# An Antibody Fv Against Redox-Active Disulfide Protein 2

The surface this antibody covers on bacterial redox-active disulfide protein 2 is built from helices and loops, with hydrophobic side chains lying among charged ones. Which binder residues suit it?

Target: MEIRILGPGCPRCHEVEKRTINVLAQLSVAADVQKISDIKKIMEYSIIGTPGLVINGNVKCSGRIPSLEEIKRWIQEAVA

Starting design: VH: QVQLKESGPGLVAPSQSLSITCTVSGFSLLEYPINWVRQPPEKGLEWLGMIREFGGTKYNSALKSRLSITKDNSKSQVFLKMNSLQTDDTARYYCAMIYETDDPDYWGQGTLVTVSA VL: NIMMTQSPSSLAVSAGEKVTMSCKSSQSLTDEYDDFSFLAWYQQKPGQSPKLLIYWGSNRYSGVPDRFTGSGSGTDFTLTINSVQTEDLAVYYCHQDYRGITFGGGTKLEIK

This is the structural model for those sequences.
Amino acid sequence: MEIRILGPGCPRCHEVEKRTINVLAQLSVAADVQKISDIKKIMEYSIIGTPGLVINGNVKCSGRIPSLEEIKRWIQEAVA
Amino acid sequence: QVQLKESGPGLVAPSQSLSITCTVSGFSLLEYPINWVRQPPEKGLEWLGMIREFGGTKYNSALKSRLSITKDNSKSQVFLKMNSLQTDDTARYYCAMIYETDDPDYWGQGTLVTVSA
Amino acid sequence: NIMMTQSPSSLAVSAGEKVTMSCKSSQSLTDEYDDFSFLAWYQQKPGQSPKLLIYWGSNRYSGVPDRFTGSGSGTDFTLTINSVQTEDLAVYYCHQDYRGITFGGGTKLEIK
């Protein structure tokens, strides 16, 4: 499972990363989690703004901090 | 030096449309979202909407049907359009970089818009 | 949408006094981690644009004097000015961006 956190390293982007790592640990799911901060690379995902959360190439959230329940659901869907 | 400056019509007749331009300098519109906020005379602040770095928009639900926010990144300009103005739309209109962190938080001086017959 | 209610609507104090004002939200602004709240305080002096004082419930913005203190969590938040100065004459607004963006109605501070 590949997870990408899109953003310039702002506090909101760090919070998305933190929540994602905690949900992965809670579910005992292994994932390749990387942050992408280069604006040109971020724009390739066609998101509306940062932070962005991408799971297996699919944009799940952009421009807000998702809830733990949302992240849990998206990770469980990606495992299935 | 970060600056935001609003430019608007001053006086608008009822039922007409409002167009305001926010010109920014000292940062790129691809780095930060821009918010629009208004303040009627002697009243509180009301958030109108925002445009995100890459073009996504969000609006105050009470005003959404009358609002449009767009931008031109190459000109460093953000545009507010509000339709069907009434006298209670009289306010000072601000554009602002509202990020709510230790990152930059800057407001323009605002431009007064009076809606009067 | 999250409703923000500020109280009192206005108050007047003498310079040097301690001031406390309240902001209440219709929904919790503090996430499951309880690390911070999506709550900010703004100061607007007469004839000026709003200026950020406090972010994430209790963090002072750069250059804000330490007499300004934000506290609270969940739905109940407080701005405290420990020793009011004459330049603190302003309207104070709370602001949330947890779900959308909402300002409170403001608290007007006057100096006697």

Binder residues are labelled VH or VL, and numbering is sequential along each chain. All structures and binding effects here are computed, and would take experiments to confirm. Each step mutates the best design so far, called the reference.

## 1. VH Tyr99Leu / VL Tyr33Ile

VH Tyr99 rests on target Cys10, and VL Tyr33 on target Leu68. What happens when both become aliphatic?

Prediction: Computed affinity is about the same, and the reference stays. VL Ile33 still meets target Leu68, while VH Leu99 only grazes target Arg12. Neither ring appears essential here.

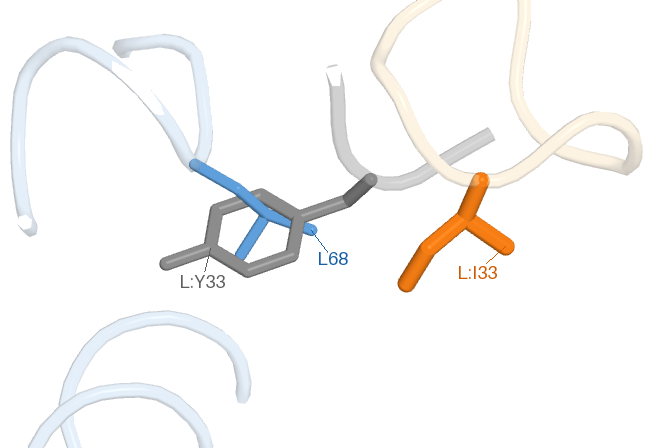
VL Tyr33Ile beside target Leu68, with the old side chain gray, the new one orange and target residues blue. The close-ups each come from a single predicted structure, whose polar contacts are dashed; the discussion ignores those that don't recur across predictions.

## 2. VH Leu30Gln / VL Phe36Met

VH Leu30 brushes target Ile39, and VL Phe36 lies against target Glu15. How do glutamine and methionine compare?

Prediction: The pair is computed to be unfavorable. No reliable binding arrangement emerges, so contacts cannot explain why.

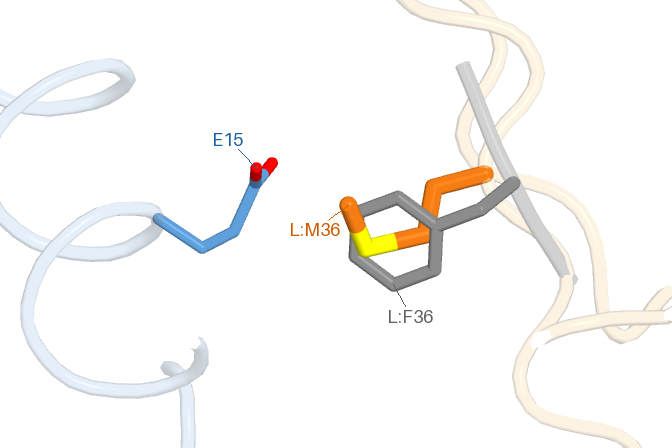
VL Phe36Met, overlaid on the reference pose, with target Glu15.

## 3. VH Ile98Gly

VH Ile98, in CDR-H3, has no lasting target contact. Does removing its side chain matter?

Prediction: Modelled affinity increases, and this becomes the reference. VH Gly98 makes no steady contact either, but the pose shifts. VH Asp102 gains a salt bridge to target Arg12 and VL Trp56 meets target Ile65, while VH Phe54 loses its packing and backbone hydrogen bond with target Ile48. Glycine may free the loop to settle differently.

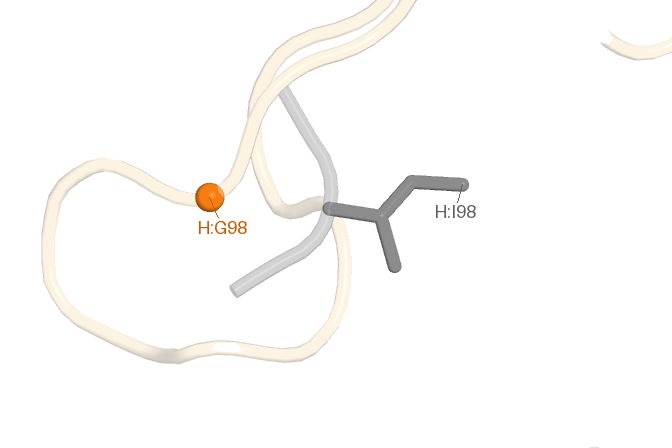
VH Ile98Gly, with no target residue close enough to draw.

## 4. VH Asp102Leu / VL Phe36Thr

VH Asp102 pairs with target Arg12, and VL Phe36 now grazes target Ile65. What do leucine and threonine bring?

Prediction: The result is a large predicted loss, with the pose uncertain. Leucine cannot form the salt bridge, a plausible cause, though threonine may contribute.

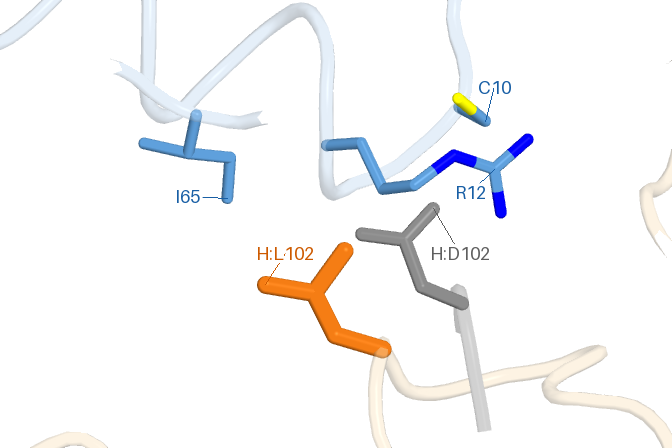
VH Asp102Leu with target Cys10, Arg12 and Ile65.

## 5. VH Asp102Trp

What if a broad aromatic ring faces target Arg12 in place of the salt-bridging VH Asp102?

Prediction: This is expected to be a weaker binder. Its placement is unresolved; lost charge, added bulk or both could be responsible.

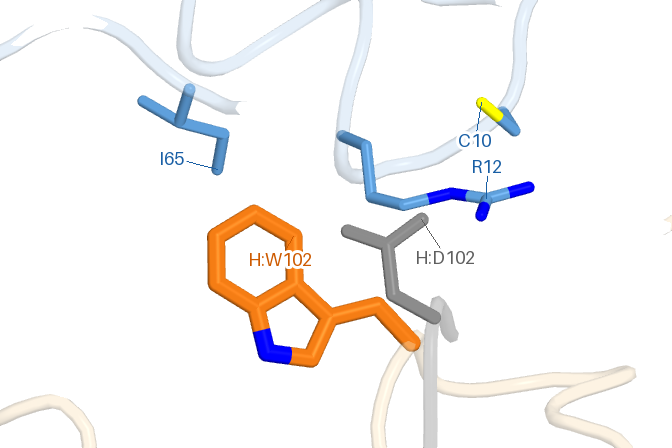
VH Asp102Trp with target Cys10, Arg12 and Ile65.

## 6. VH Leu30Ser / VL Phe36Leu

VH Leu30 and VL Phe36 lightly touch target Ile39 and Ile65, respectively. How do smaller side chains fare?

Prediction: Computed affinity is lower. Without a dependable model of the complex, the cause stays open.

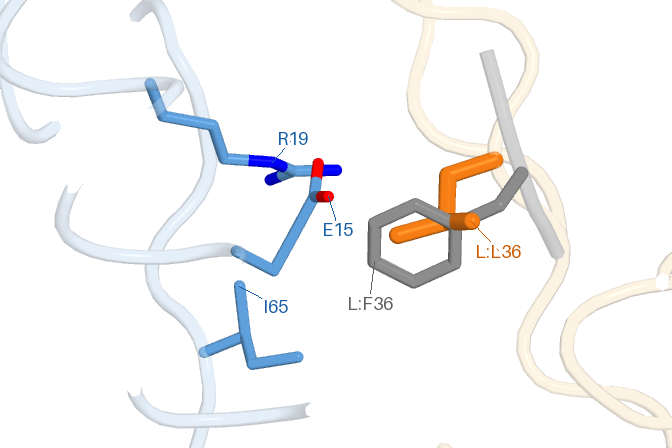
VL Phe36Leu, overlaid on the reference pose, with target Glu15, Arg19 and Ile65.

## 7. VH Gly56Ala / VL Phe36Glu

VH Gly56 has no regular target partner, and VL Phe36 skims target Ile65. What follows from adding a methyl group and an acid?

Prediction: The pair is computed to be favorable and is carried forward. VL Glu36 forms a salt bridge with target Arg19, while VH Ala56 remains unengaged. Elsewhere, VH Glu100 meets target Pro11 and VH Phe54 leaves target Ile47. The charge pairing may help, but neither mutation is tested alone.

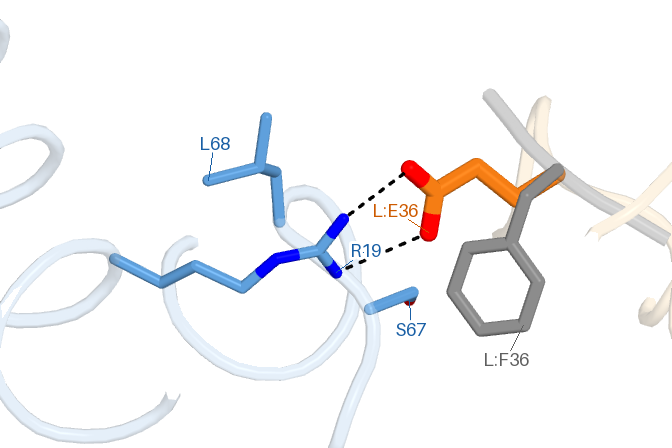
VL Phe36Glu with target Arg19, Ser67 and Leu68.

## 8. VH Ala56Leu/Asp102Tyr

VH Ala56 lacks steady contacts. VH Asp102 pairs with target Arg12, lies against target Arg64 and Ile65, and hydrogen-bonds to the latter's backbone. What does enlarging both do?

Prediction: Modelled affinity decreases. VH Leu56 reaches target Ile48. VH Tyr102 covers target Arg12, Gly63, Arg64 and Ile65, and hydrogen-bonds to the target Arg64 backbone. The extra packing seemingly cannot offset losing the salt bridge and contacts elsewhere with target Pro11, Arg19 and Arg73.

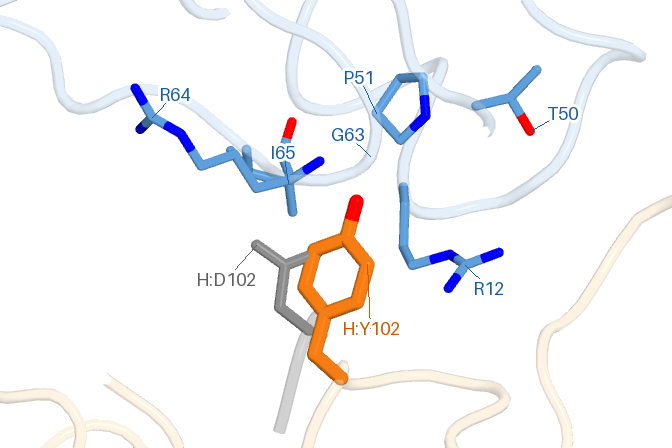
VH Asp102Tyr with target residues including Arg12, Gly63, Arg64 and Ile65.

## 9. VL Asp35Lys/Glu36Ser

VL Asp35 sits near the like-charged target Glu69, while VL Glu36 pairs with target Arg19. What comes of replacing both acids?

Prediction: The exchange is a predicted loss. VL Lys35 finds no stable partner, and VL Ser36 hydrogen-bonds to target Ser67. Giving up the salt bridge probably outweighs any relief of repulsion.

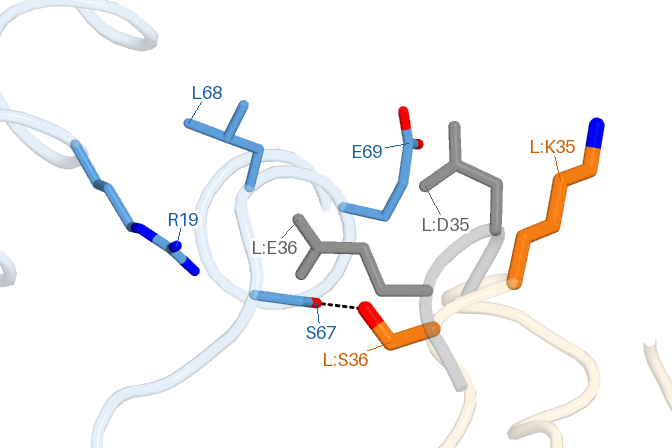
VL Asp35Lys/Glu36Ser with target Arg19, Ser67, Leu68 and Glu69.

## 10. VH Pro33Thr / VL Ser37Ala

VH Pro33 just reaches target Arg12, and VL Ser37 has no persistent contact. Do threonine and alanine change anything?

Prediction: Computed affinity is higher, giving a new reference. Neither new residue steadily engages the target, and VH Arg52 loses a hydrogen bond to the target Ile48 backbone. The contacts do not explain this gain.

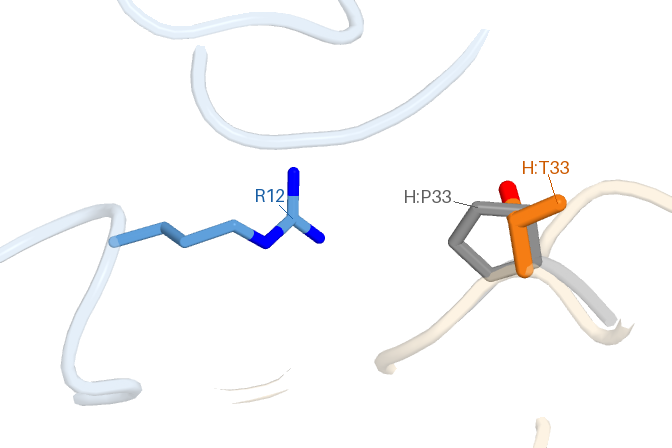
VH Pro33Thr with target Arg12.

## 11. VH Glu53Asp / VL Asn59Thr

VH Glu53 rests on target Gly49 and hydrogen-bonds to the side chain and backbone of target Thr50. VL Asn59 has no consistent partner. How do a shorter acid and a threonine perform?

Prediction: This is a predicted gain, and both mutations are kept. VH Asp53 preserves those contacts, VH Glu31 adds a backbone hydrogen bond to target Thr50, and VH Phe54 regains target Ile48. The shorter acid may draw the loops closer, though its effect is not isolated.

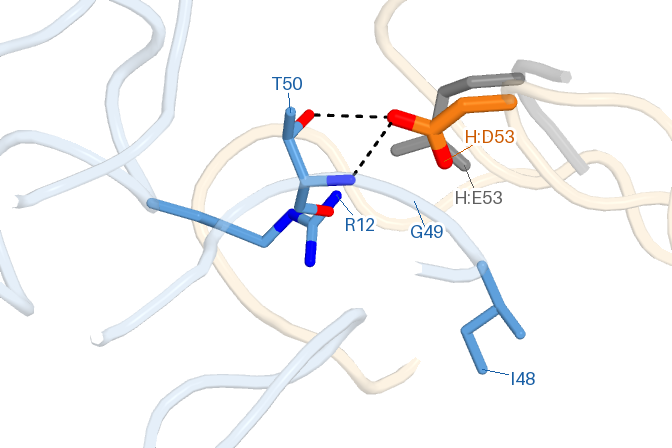
VH Glu53Asp with target Arg12, Ile48, Gly49 and Thr50.

## 12. VH Leu30Ile/Phe54Met

VH Leu30 grazes target Ile39, and VH Phe54 nestles against target Ile42, Met43, Ile47, Ile48 and Gly49. What do other hydrophobic shapes do here?

Prediction: Modelled affinity is essentially unchanged, so the reference stands. VH Met54 covers the same patch, suggesting that hydrophobicity matters more than aromaticity. VH Ile30 has no steady contact, and the VH Glu31 bond to target Thr50 disappears.

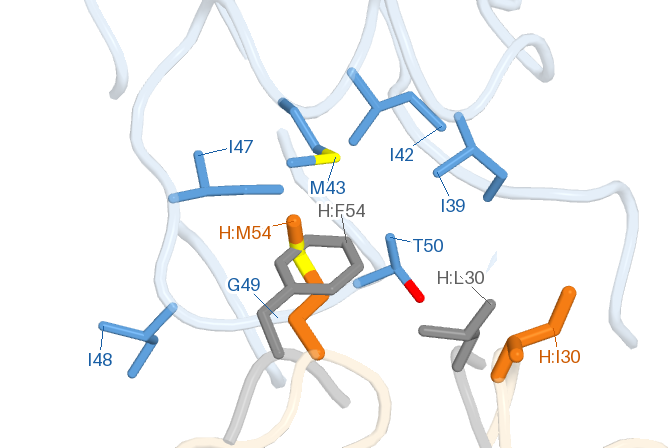
VH Leu30Ile/Phe54Met with target residues including Ile39, Ile42, Met43, Ile47 and Ile48.

## 13. VH Leu30Ser/Asp102His

VH Leu30 brushes target Ile39, while VH Asp102 engages target Arg12, Arg64 and Ile65. How do serine and histidine, both able to hydrogen-bond, compare?

Prediction: This is expected to be a much weaker binder, and its pose is unclear. Histidine lacks the negative charge that suits arginine, although serine may share the blame.

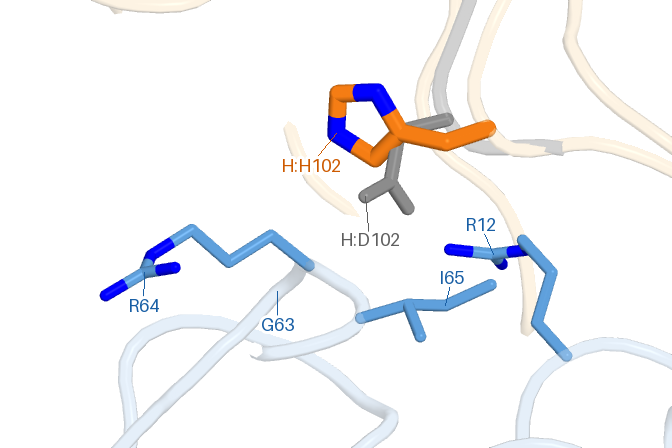
VH Asp102His with target Arg12, Gly63, Arg64 and Ile65.

## 14. VH Leu30Val/Asp102Glu

What if VH Leu30, skimming target Ile39, shrinks, while VH Asp102, paired with target Arg12, lengthens but keeps its charge?

Prediction: Computed affinity decreases sharply, and no trustworthy pose results. Charge alone may be insufficient if the extra methylene misplaces the carboxylate, but valine's part is unknown.

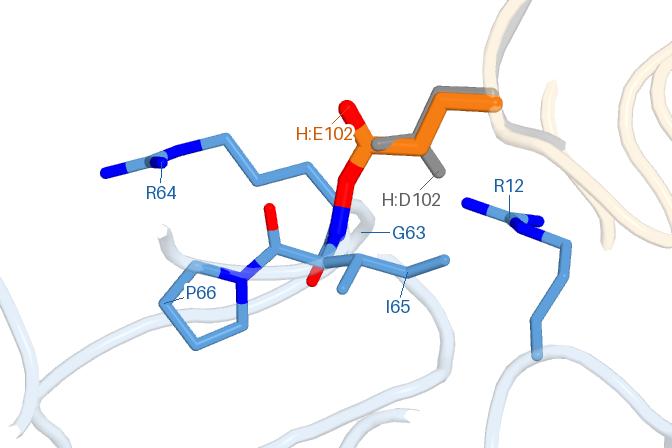
VH Asp102Glu with target Arg12, Gly63, Arg64, Ile65 and Pro66.

## 15. VH Asp102Ser

VH Asp102 links target Arg12 and the target Ile65 backbone. What does a small, neutral hydroxyl do there?

Prediction: The mutation is computed to be strongly unfavorable. The pose is unreliable, but added bulk cannot be the cause, which points to the missing carboxylate.

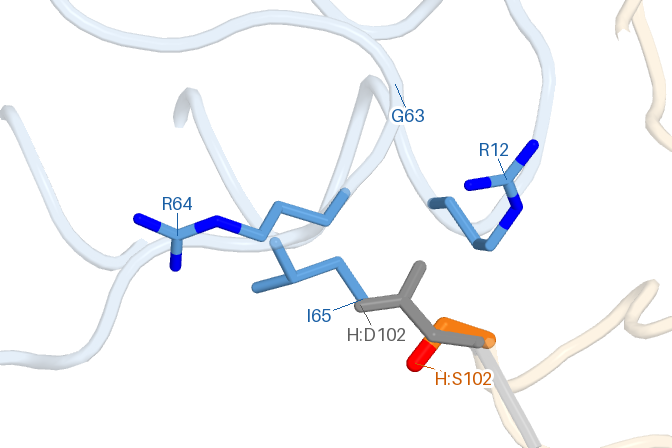
VH Asp102Ser, overlaid on the reference pose, with target Arg12, Gly63, Arg64 and Ile65.

## 16. VH Thr101Trp

VH Thr101 makes only glancing contact with target Arg12. What does tryptophan's larger surface offer?

Prediction: Modelled affinity is far lower. VH Trp101 reaches target Glu15 and Ile65, but VH Glu31 loses its bond to target Thr50, and VL Glu36 its contact with target Ser67. The ring may wedge the partners out of alignment.

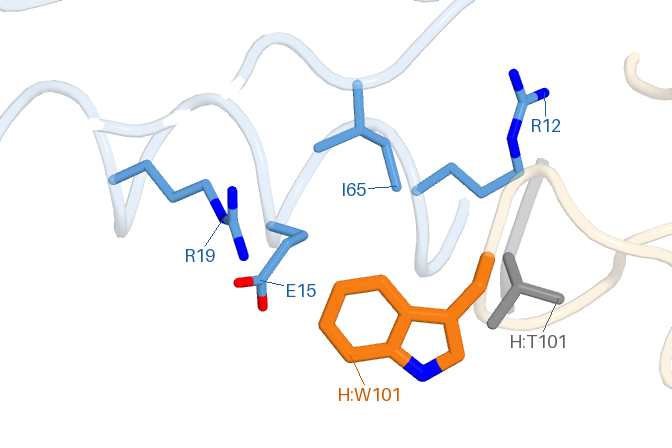
VH Thr101Trp with target Arg12, Glu15, Arg19 and Ile65.

## What does this target want?

The best design comes from step 11 and is expected to be a much stronger binder than the start. It carries VH Pro33Thr/Glu53Asp/Gly56Ala/Ile98Gly and VL Phe36Glu/Ser37Ala/Asn59Thr, and its interface is modelled with confidence.

Final design: VH: QVQLKESGPGLVAPSQSLSITCTVSGFSLLEYTINWVRQPPEKGLEWLGMIRDFGATKYNSALKSRLSITKDNSKSQVFLKMNSLQTDDTARYYCAMGYETDDPDYWGQGTLVTVSA VL: NIMMTQSPSSLAVSAGEKVTMSCKSSQSLTDEYDDEAFLAWYQQKPGQSPKLLIYWGSTRYSGVPDRFTGSGSGTDFTLTINSVQTEDLAVYYCHQDYRGITFGGGTKLEIK

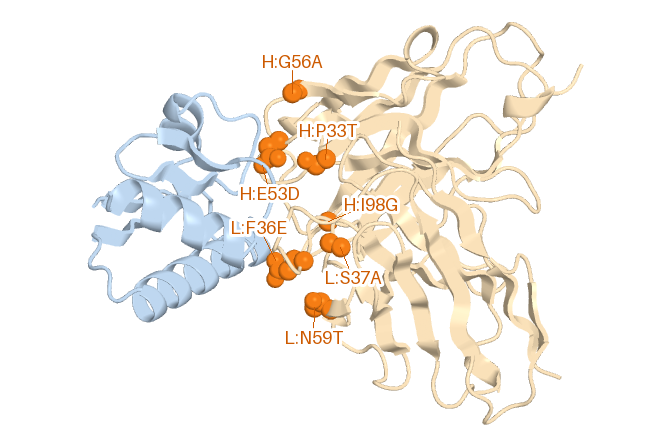
The final complex, with the target pale blue, the binder pale orange and side chains that differ from the start as orange spheres.

The predictions favor acids facing the target's arginines: aspartate at VH 102 for target Arg12 and, on evidence from paired mutations, glutamate at VL 36 for target Arg19. They also favor a design with a short acid at VH 53 bonding to target Thr50, and phenylalanine or methionine at VH 54 on the hydrophobic patch around target Ile42 and Met43. Glycine at VH 98 helps, apparently indirectly, while VH Tyr99 and VL Trp56 supply further packing.

The predictions argue against replacing VH Asp102, giving up the VL Glu36 salt bridge, or placing tryptophan at VH 101. On this surface, well-placed charge appears to be worth more than added bulk.